# A helical minibinder against a Poribacteria anti-sigma factor antagonist

The most distinctive residue of this site was one with no side chain: a glycine, leaving a low spot on a helix among leucines, a threonine and a valine. It belonged to our target, an anti-sigma factor antagonist from a Poribacteria bacterium.

The target sequence was: MAVNVRHRDNVVILELNGKIFGPAALEFKRAFEEQIASCAGTPKFLVDFADVTIMGSSGLGALTGAYVSVEQKGGLVAIINVGPNIQNLMIRSKLVEQFEPFDSEEEAIDALNAE

The starting binder, 75 residues long, was: SIEESFEELKKIVKENQGNPEKIFEAIKKFLRELLKVGEYDPALFFIYFFEAYHLAKKYGFGKLFEEAPNIVFSE

Here is the predicted structure of the unmutated complex.
């Protein structure tokens, strides 16, 4: 499965696995959309990249489209376990305000719930 | 180039604030170019995606940016 869904402390955790393109990117997109639709309150999401081997254009599209949907509903999206290129991008470009990068799941959940 | 496409998007958004259909088409056109960048440079993809999104929000068109990726990234 391209995505595993967990819940912890009112945060939806999406654990991405493997090669996120084609059918897998669609699976990720649909899982994200279903979780957004199921949120009763302010949507809070954590996307975990630890087991991602490849992220294609359709996977990037799924991630960014879902981010916009969450933000338009007043929610937040955080990420963990990103590769160095994405981490460097977030620091240099002020994307930390959009995708807050964290060192652990616990730190990410604490930050998401402080809002 | 994605830089040129972004400058064109900025121009259209600023000049056509009374025409959301024209802005929507411009956003879709930009996102099609952005997908091509994503095949080679995911960091640059994130930079320009969020620059364009913040631009759209600045001029009151953030909602159009919710719909346009759903169309373009599903093609």
């Amino acid at each position: 499965m391209a995505v595993n869904v967990r819940h912890r402390d009112n945060v939806v955790i999406l654990e991405l696995n493997g090669k996120i393109f084609g059918p897998a990117a669609l699976e990720f997109k649909r899982a994200f959309e279903e979780q957004i639709a199921s949120c009763a309150g302010t949507p809070k999401f954590l996307v975990d990249f630890a087991d991602v081997t490849i992220m294609g254009s359709s996977g990037l599209g799924a991630l960014t489209g879902a981010y916009v949907s969450v933000e338009q509903k007043g929610g937040l999206v955080a990420i963990i376990n990103v590769g160095p290129n994405i981490q460097n991008l977030m620091i240099r470009s002020k994307l930390v305000e959009q995708f807050e990068p964290f060192d652990s799941e616990e730190e990410a959940i604490d930050a998401l719930n402080a809002e | 180039s994605i830089e040129e496409s972004f400058e064109e998007l900025k121009k259209i958004v600023k000049e056509n604030q009374g025409n959301p259909e024209k802005i929507f088409e411009a956003i879709k056109k930009f996102l099609r170019e952005l997908l091509k960048v994503g095949e080679y440079d995911p960091a640059l993809f994130f930079i320009y995606f969020f620059e364009a999104y913040h631009l759209a929000k600045k001029y009151g068109f953030g909602k159009l940016f919710e719909e346009a990726p759903n169309i373009v990234f599903s093609e």

Every structure and outcome here came from computer prediction and an assessment of the modelled interface, with nothing measured.

At the start, the binder's third helix laid Phe45, Phe46, Phe49 and Phe50 across a largely hydrophobic patch of the target, including Leu60, Thr64, Val68, Leu89 and Leu95. Its second helix reached the target's Ser57, and its fourth ran from that glycine, Gly61, to the target's Gln72. Each variant was built on the running best and compared with it.

## The central helix and the scaffold behind it

The substitution p.Phe49Met was predicted to impair binding. The binder's Phe49, in the third helix, had rested on the target's Thr64 and Val68. Methionine is also hydrophobic, but may have been too flexible to replace a flat ring. The complex could not be modelled with confidence, so its new contacts were unknown.

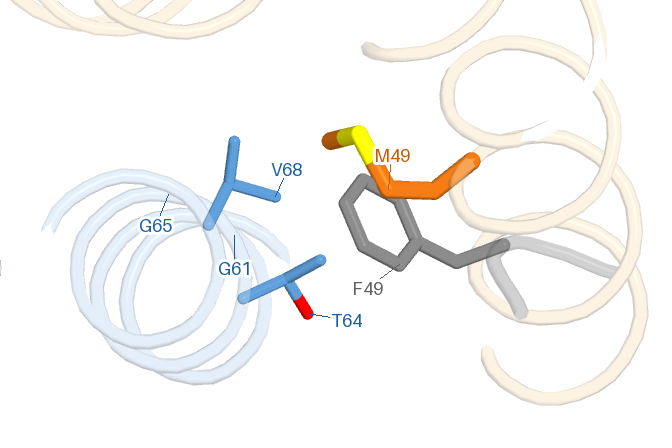
The p.Phe49Met site with target Gly61, Thr64, Gly65 and Val68, showing the old side chain in gray, the new one in orange and the target's residues in blue. Only one of the repeated predictions is pictured each time, with dashes for its possible hydrogen bonds; the discussion ignores those that don't recur across predictions.

With p.Glu3Arg, predicted binding stayed about the same. Neither side chain kept steady contact with the target from this spot in the binder's first helix, which probably explained why reversing the charge mattered so little. We kept the glutamate.

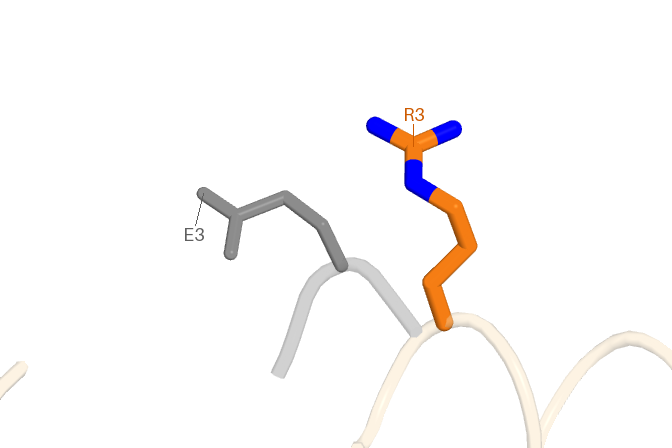
The p.Glu3Arg site, with no target residue near enough to be drawn.

Next came p.Tyr53His, which was predicted to impair binding. In the third helix, Tyr53 had packed against the target's Val68 and Glu71 while hydrogen bonding to Glu71 and Gln72. The shorter histidine may have been unable to do both jobs, although no reliable pose emerged to show this.

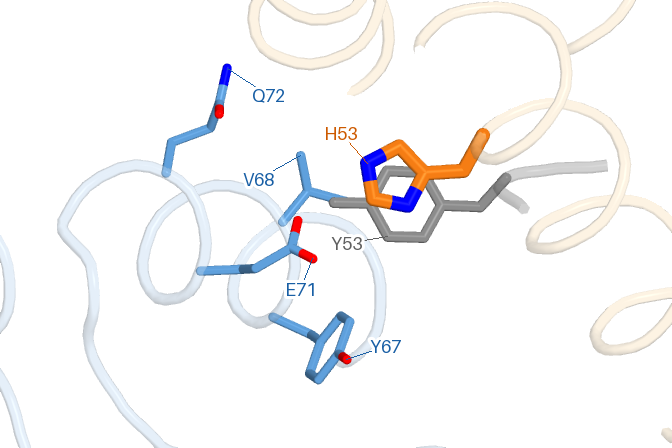
The p.Tyr53His site with target Tyr67, Val68, Glu71 and Gln72.

Together, p.Phe24Leu and p.His54Lys were predicted to improve binding greatly, and both entered the running best. Position 24, in the binder's second helix, had no steady target contact before or after. In the third helix, His54 had hydrogen bonded to the target's Gln98, whereas Lys54 found no lasting partner. The binder's Phe45 gained packing on target Gly61. These contacts hardly explained so large a gain, and neither substitution could be credited alone.

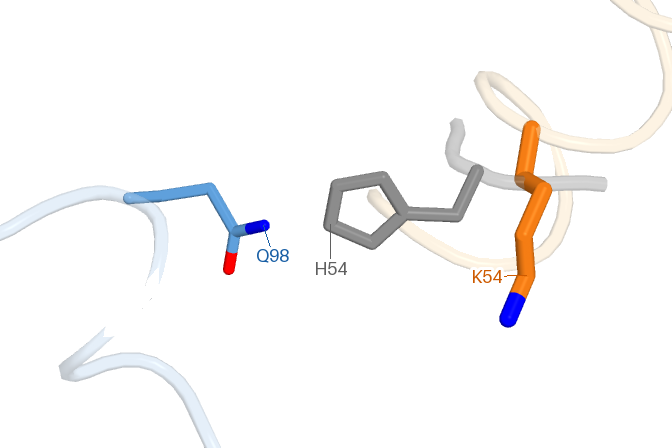
The p.His54Lys site with target Gln98.

## The face over the target's Gly61 and Val68

A large impairment of binding was predicted for p.Phe65Asn. The binder's Phe65, in the fourth helix, had only grazed the target's Val68, and the variant gave no trustworthy pose. I would infer that the ring helped hold the binder's own helices together, a job poorly suited to a small polar asparagine.

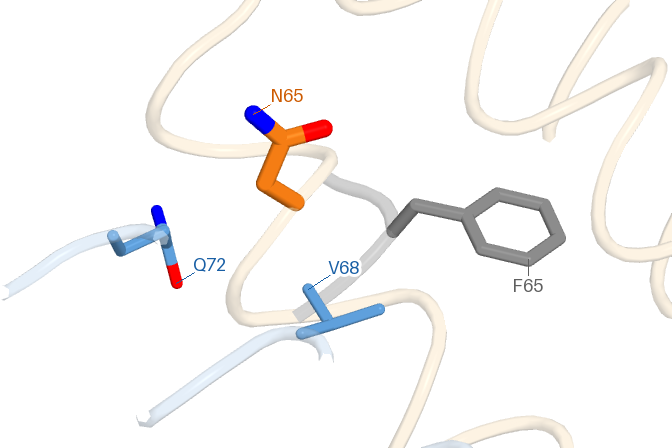
The p.Phe65Asn site with target Val68 and Gln72.

The variant p.Phe49His was predicted to impair binding. Where phenylalanine had covered the target's Thr64 and Val68, histidine lay on Gly61 and Thr64. The binder's Leu35 lost its backbone hydrogen bond to target Ser57, and Phe45 left target Leu60. New contacts, from binder Gly38 to Ser57 and from binder Ala43 to Arg92 and Ser93, did not compensate. Taken with methionine, this suggested that the position needed a side chain both aromatic and nonpolar.

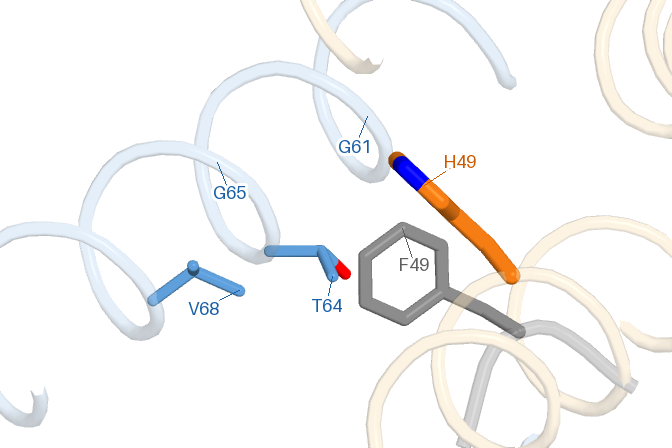
The p.Phe49His site with target Gly61, Thr64, Gly65 and Val68.

For p.Phe73Leu, the prediction was essentially unchanged binding. Near the end of the binder's fourth helix, phenylalanine had sat on the target's Gly61, and leucine touched Lys29, Ser58 and Ala62 as well. The binder's Pro69 and Asn70 gained packing, but Phe45 left target Gly61 and Ser74 lost a hydrogen bond to target Lys29. Either hydrophobic side chain apparently served, and phenylalanine stayed.

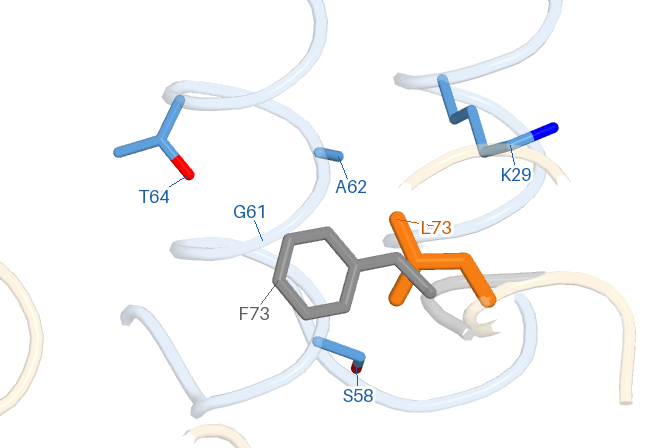
The p.Phe73Leu site with target Lys29, Ser58, Gly61, Ala62 and Thr64.

## The edge at the target's Gln72

The substitution p.Lys63Gly was predicted to impair binding severely. Both residues, early in the binder's fourth helix, merely brushed the target's Gln72. Elsewhere, the binder's Ala43 gained target Arg92 and Phe45 lost target Gly61. The contacts did not account for the size of the loss. Glycine can loosen a helix, which may have mattered in this particular sequence.

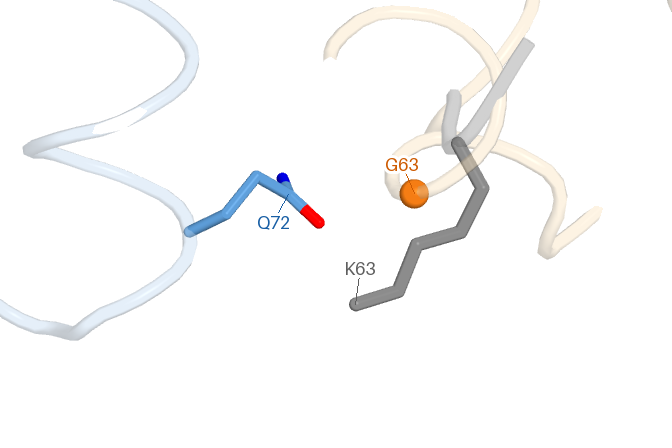
The p.Lys63Gly site with target Gln72.

Combining p.Ala43Ile with p.Tyr53Ile was also predicted to impair binding severely, and left the pose uncertain. Within the third helix, Ala43 had packed on the target's Leu89, while Tyr53 had engaged Val68, Glu71 and Gln72. Isoleucine might have crowded the first site, and could not supply side-chain hydrogen bonds at the second. The two effects could not be separated.

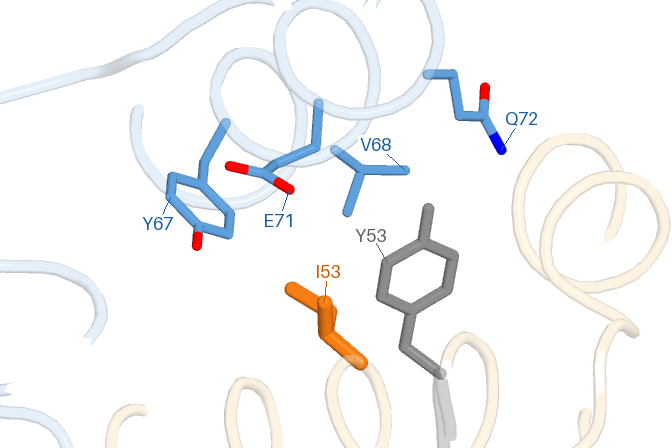
The p.Tyr53Ile site with target Tyr67, Val68, Glu71 and Gln72.

## The leucine patch and the rim at the target's Ser57

With p.Phe46Leu, binding was predicted to improve, and this variant became the running best. Phenylalanine had reached from the third helix to the target's Leu60, Leu63, Thr64, Leu89 and Leu95. Leucine kept Leu60, Leu89 and Leu95. Meanwhile, the binder's Lys63 gained a backbone hydrogen bond to target Gln72, and its Phe65 and Glu66 settled on target Val68. The smaller side chain perhaps let the fourth helix sit closer, so a residue could touch less and still suit the interface better.

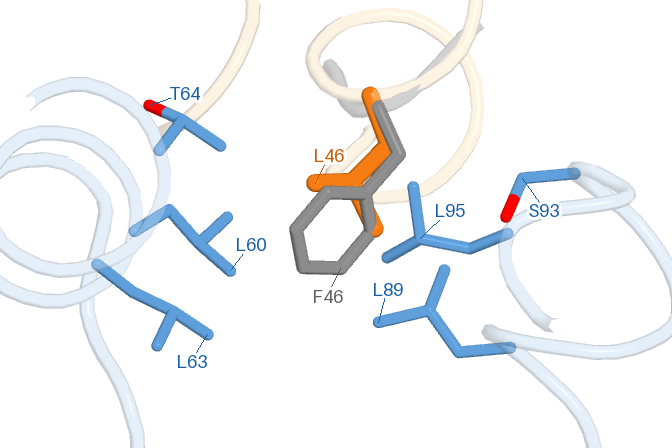
The p.Phe46Leu site with target Leu60, Leu63, Thr64, Leu89, Ser93 and Leu95.

The variant p.Pro42Ala was predicted to impair binding sharply. Proline, at the start of the binder's third helix, had packed on the target's Leu89, whereas alanine only skimmed Ser57. The binder's Leu35 lost its hydrogen bond, Phe45 left target Leu60, and Leu46 left target Leu89. Despite new packing by binder Asn70 and Phe73, the binder's Glu51 came near the like-charged target Glu97. The rigid proline had probably helped position the whole helix.

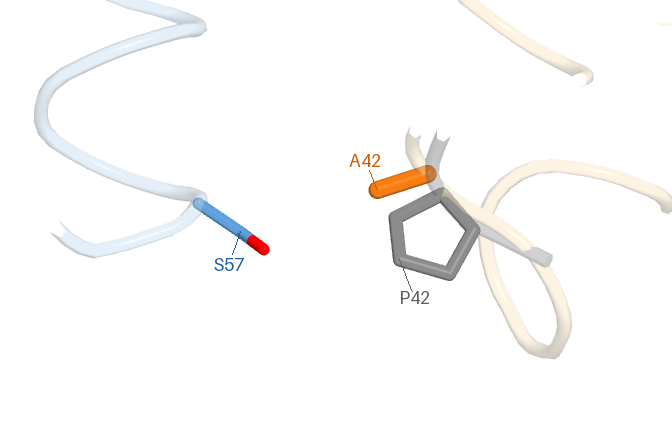
The p.Pro42Ala site with target Ser57, the old binder laid onto the new pose.

For p.Leu35Phe, a large impairment of binding was predicted. In the binder's second helix, Leu35 had hydrogen bonded through its backbone to the target's Ser57, but phenylalanine packed on Gly61 instead. The binder's Lys63 lost its hydrogen bond to target Gln72, Glu66 stopped packing there, and Pro69 left target Gly65. The bulkier ring may have propped the surfaces apart.

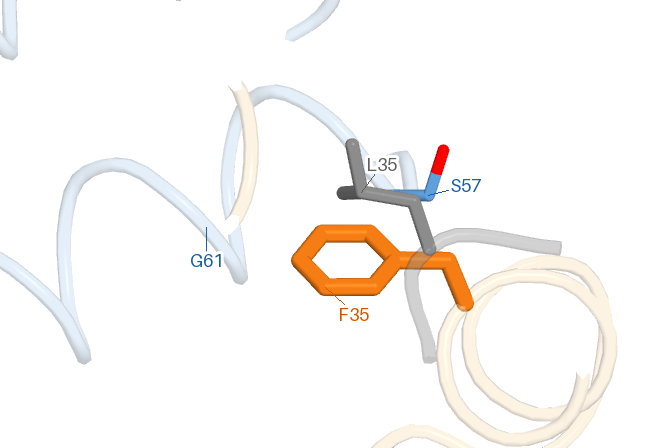
The p.Leu35Phe site with target Ser57 and Gly61.

Another substitution, p.Pro42Lys, was predicted to impair binding greatly. Lysine gave up proline's packing on the target's Leu89 and scarcely reached Ser57. The pose shifted, bringing the binder's Ile47 onto target Lys94, among other new contacts. Its Phe45 and Leu46 both left target Leu60, and the Leu35 hydrogen bond disappeared. That a small and a long replacement fared similarly pointed to the proline ring itself.

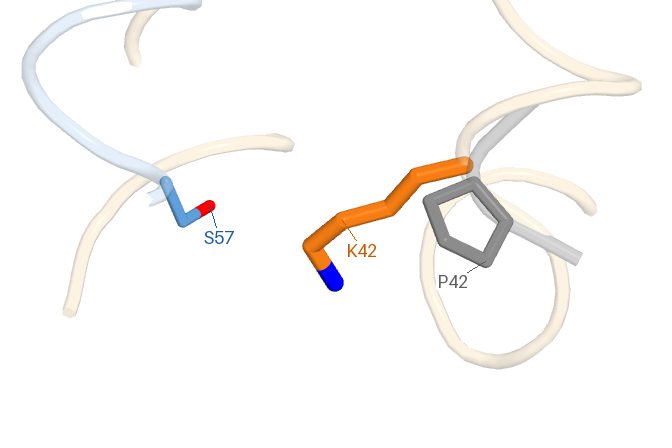
The p.Pro42Lys site with target Ser57, the old binder laid onto the new pose.

Binding was predicted to be much impaired by p.Glu39Ser. Glutamate, at the end of the binder's second helix, had packed against the target's Ser57, which serine hardly touched. The binder also lost the Leu35 hydrogen bond and the packing of Pro69 on target Gly65. The longer side chain may have steadied this rim.

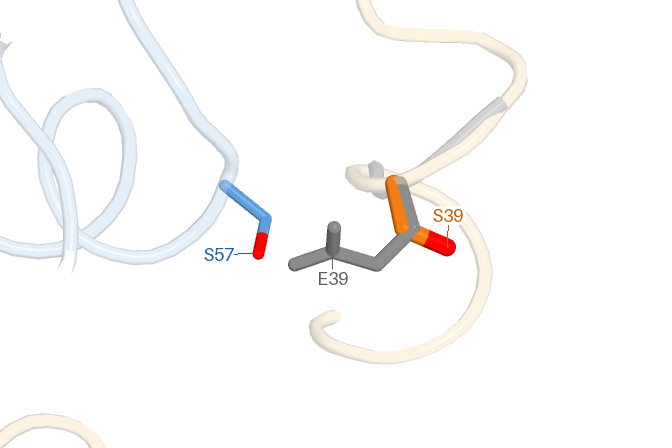
The p.Glu39Ser site with target Ser57.

## The flanking helices

The substitution p.Pro69Ala was predicted to improve binding, and joined the running best. The binder's proline had packed on the target's Gly65, while alanine made only light contact. However, the binder's Phe73 now packed on target Lys29 and Gly65. Proline lacks the backbone amide hydrogen that a helix uses, so removing it from within the fourth helix plausibly placed the following turn better.

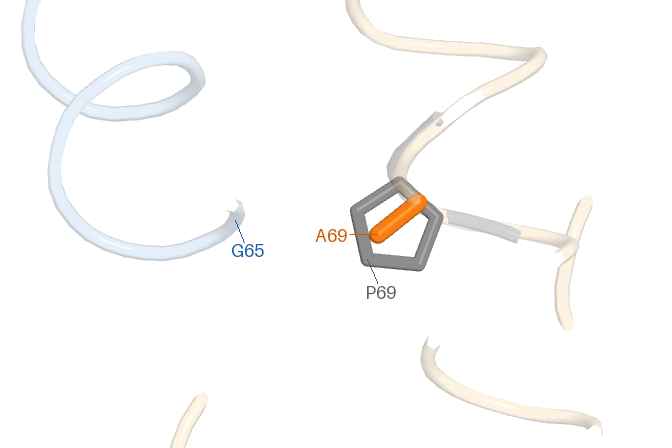
The p.Pro69Ala site with target Gly65.

The pair p.Lys63Gly and p.Glu66Ala left predicted binding about the same, and was not carried forward. The binder's Gly63 kept the backbone hydrogen bond to target Gln72, though not lysine's packing. Its Glu66 had packed on the target's Val68, Ser69 and Gln72 and hydrogen bonded to Ser69, whereas alanine just grazed them. The binder's Asn70 gained a hydrogen bond to target Lys29. Glycine's earlier cost therefore seemed to depend on context, with either Ala66 or the intervening substitutions possibly offsetting it.

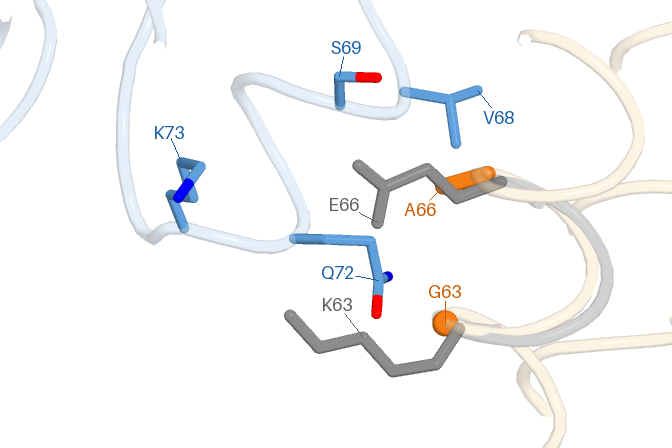
The p.Glu66Ala and p.Lys63Gly sites with target Val68, Ser69, Gln72 and Lys73.

With p.Gly38Thr, binding was predicted to be impaired. Late in the binder's second helix, glycine had lightly touched the target's Ser57, and threonine made no steady contact. The binder's Leu35 lost its hydrogen bond, and Phe73 left target Lys29. A branched side chain may have disturbed a backbone shape that came easily to glycine.

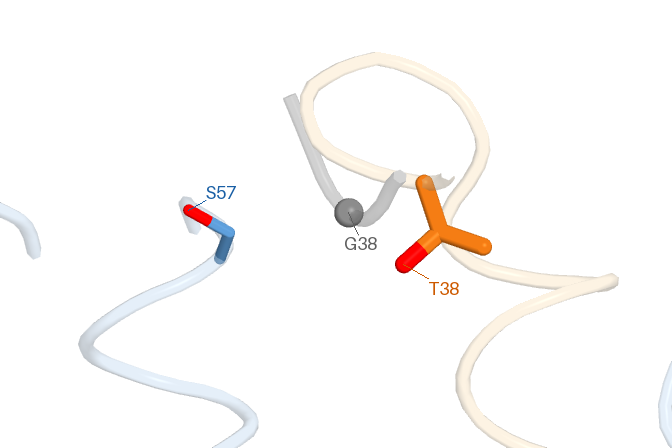
The p.Gly38Thr site with target Ser57.

## The whole interface

The best design carried p.Phe24Leu, p.Phe46Leu, p.His54Lys and p.Pro69Ala. It was predicted to bind far better than the start, and its interface was modelled with confidence.

Its sequence was: SIEESFEELKKIVKENQGNPEKILEAIKKFLRELLKVGEYDPALFLIYFFEAYKLAKKYGFGKLFEEAANIVFSE

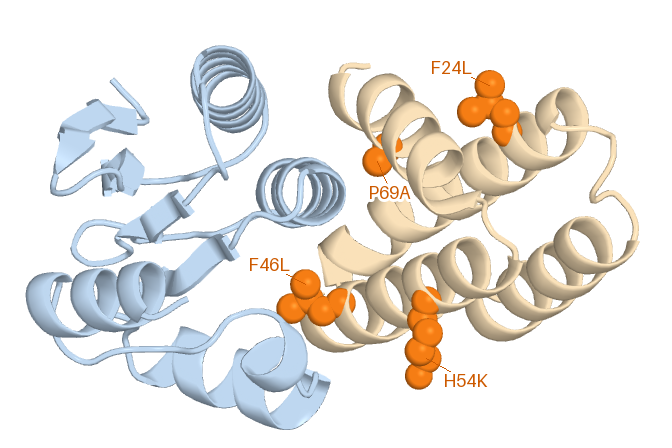
The final complex, with the target in pale blue, the binder in pale orange and the side chains that differ from the start as orange spheres.

The predictions favored a hydrophobic third helix with polar edges. On the binder, that meant Leu46 among the target's Leu60, Leu89 and Leu95, Phe49 over Thr64 and Val68, and a rigid Pro42 against Leu89. Tyr53 supplied both a ring and hydrogen bonds to the target's Glu71 and Gln72. The binder's Phe45, Phe50 and the Lys57 salt bridge to target Glu71 also carried the modelled interface, but were never varied.

On the flanks, the predictions favored the binder's Leu35, Gly38 and Glu39 beside target Ser57, where several poorer variants had lost the backbone hydrogen bond. In the fourth helix they favored phenylalanine at 65, alanine at 69, and phenylalanine or leucine at 73, over the target's Gly61. Leu24 and Lys54 were supported only as a pair. What the predictions advised against was added bulk at binder positions 35 and 38, shortening at 39, loss of proline at 42, and polar or flexible stand-ins for the rings at 49 and 65. They also disfavored replacing Tyr53 and called for caution with glycine at 63.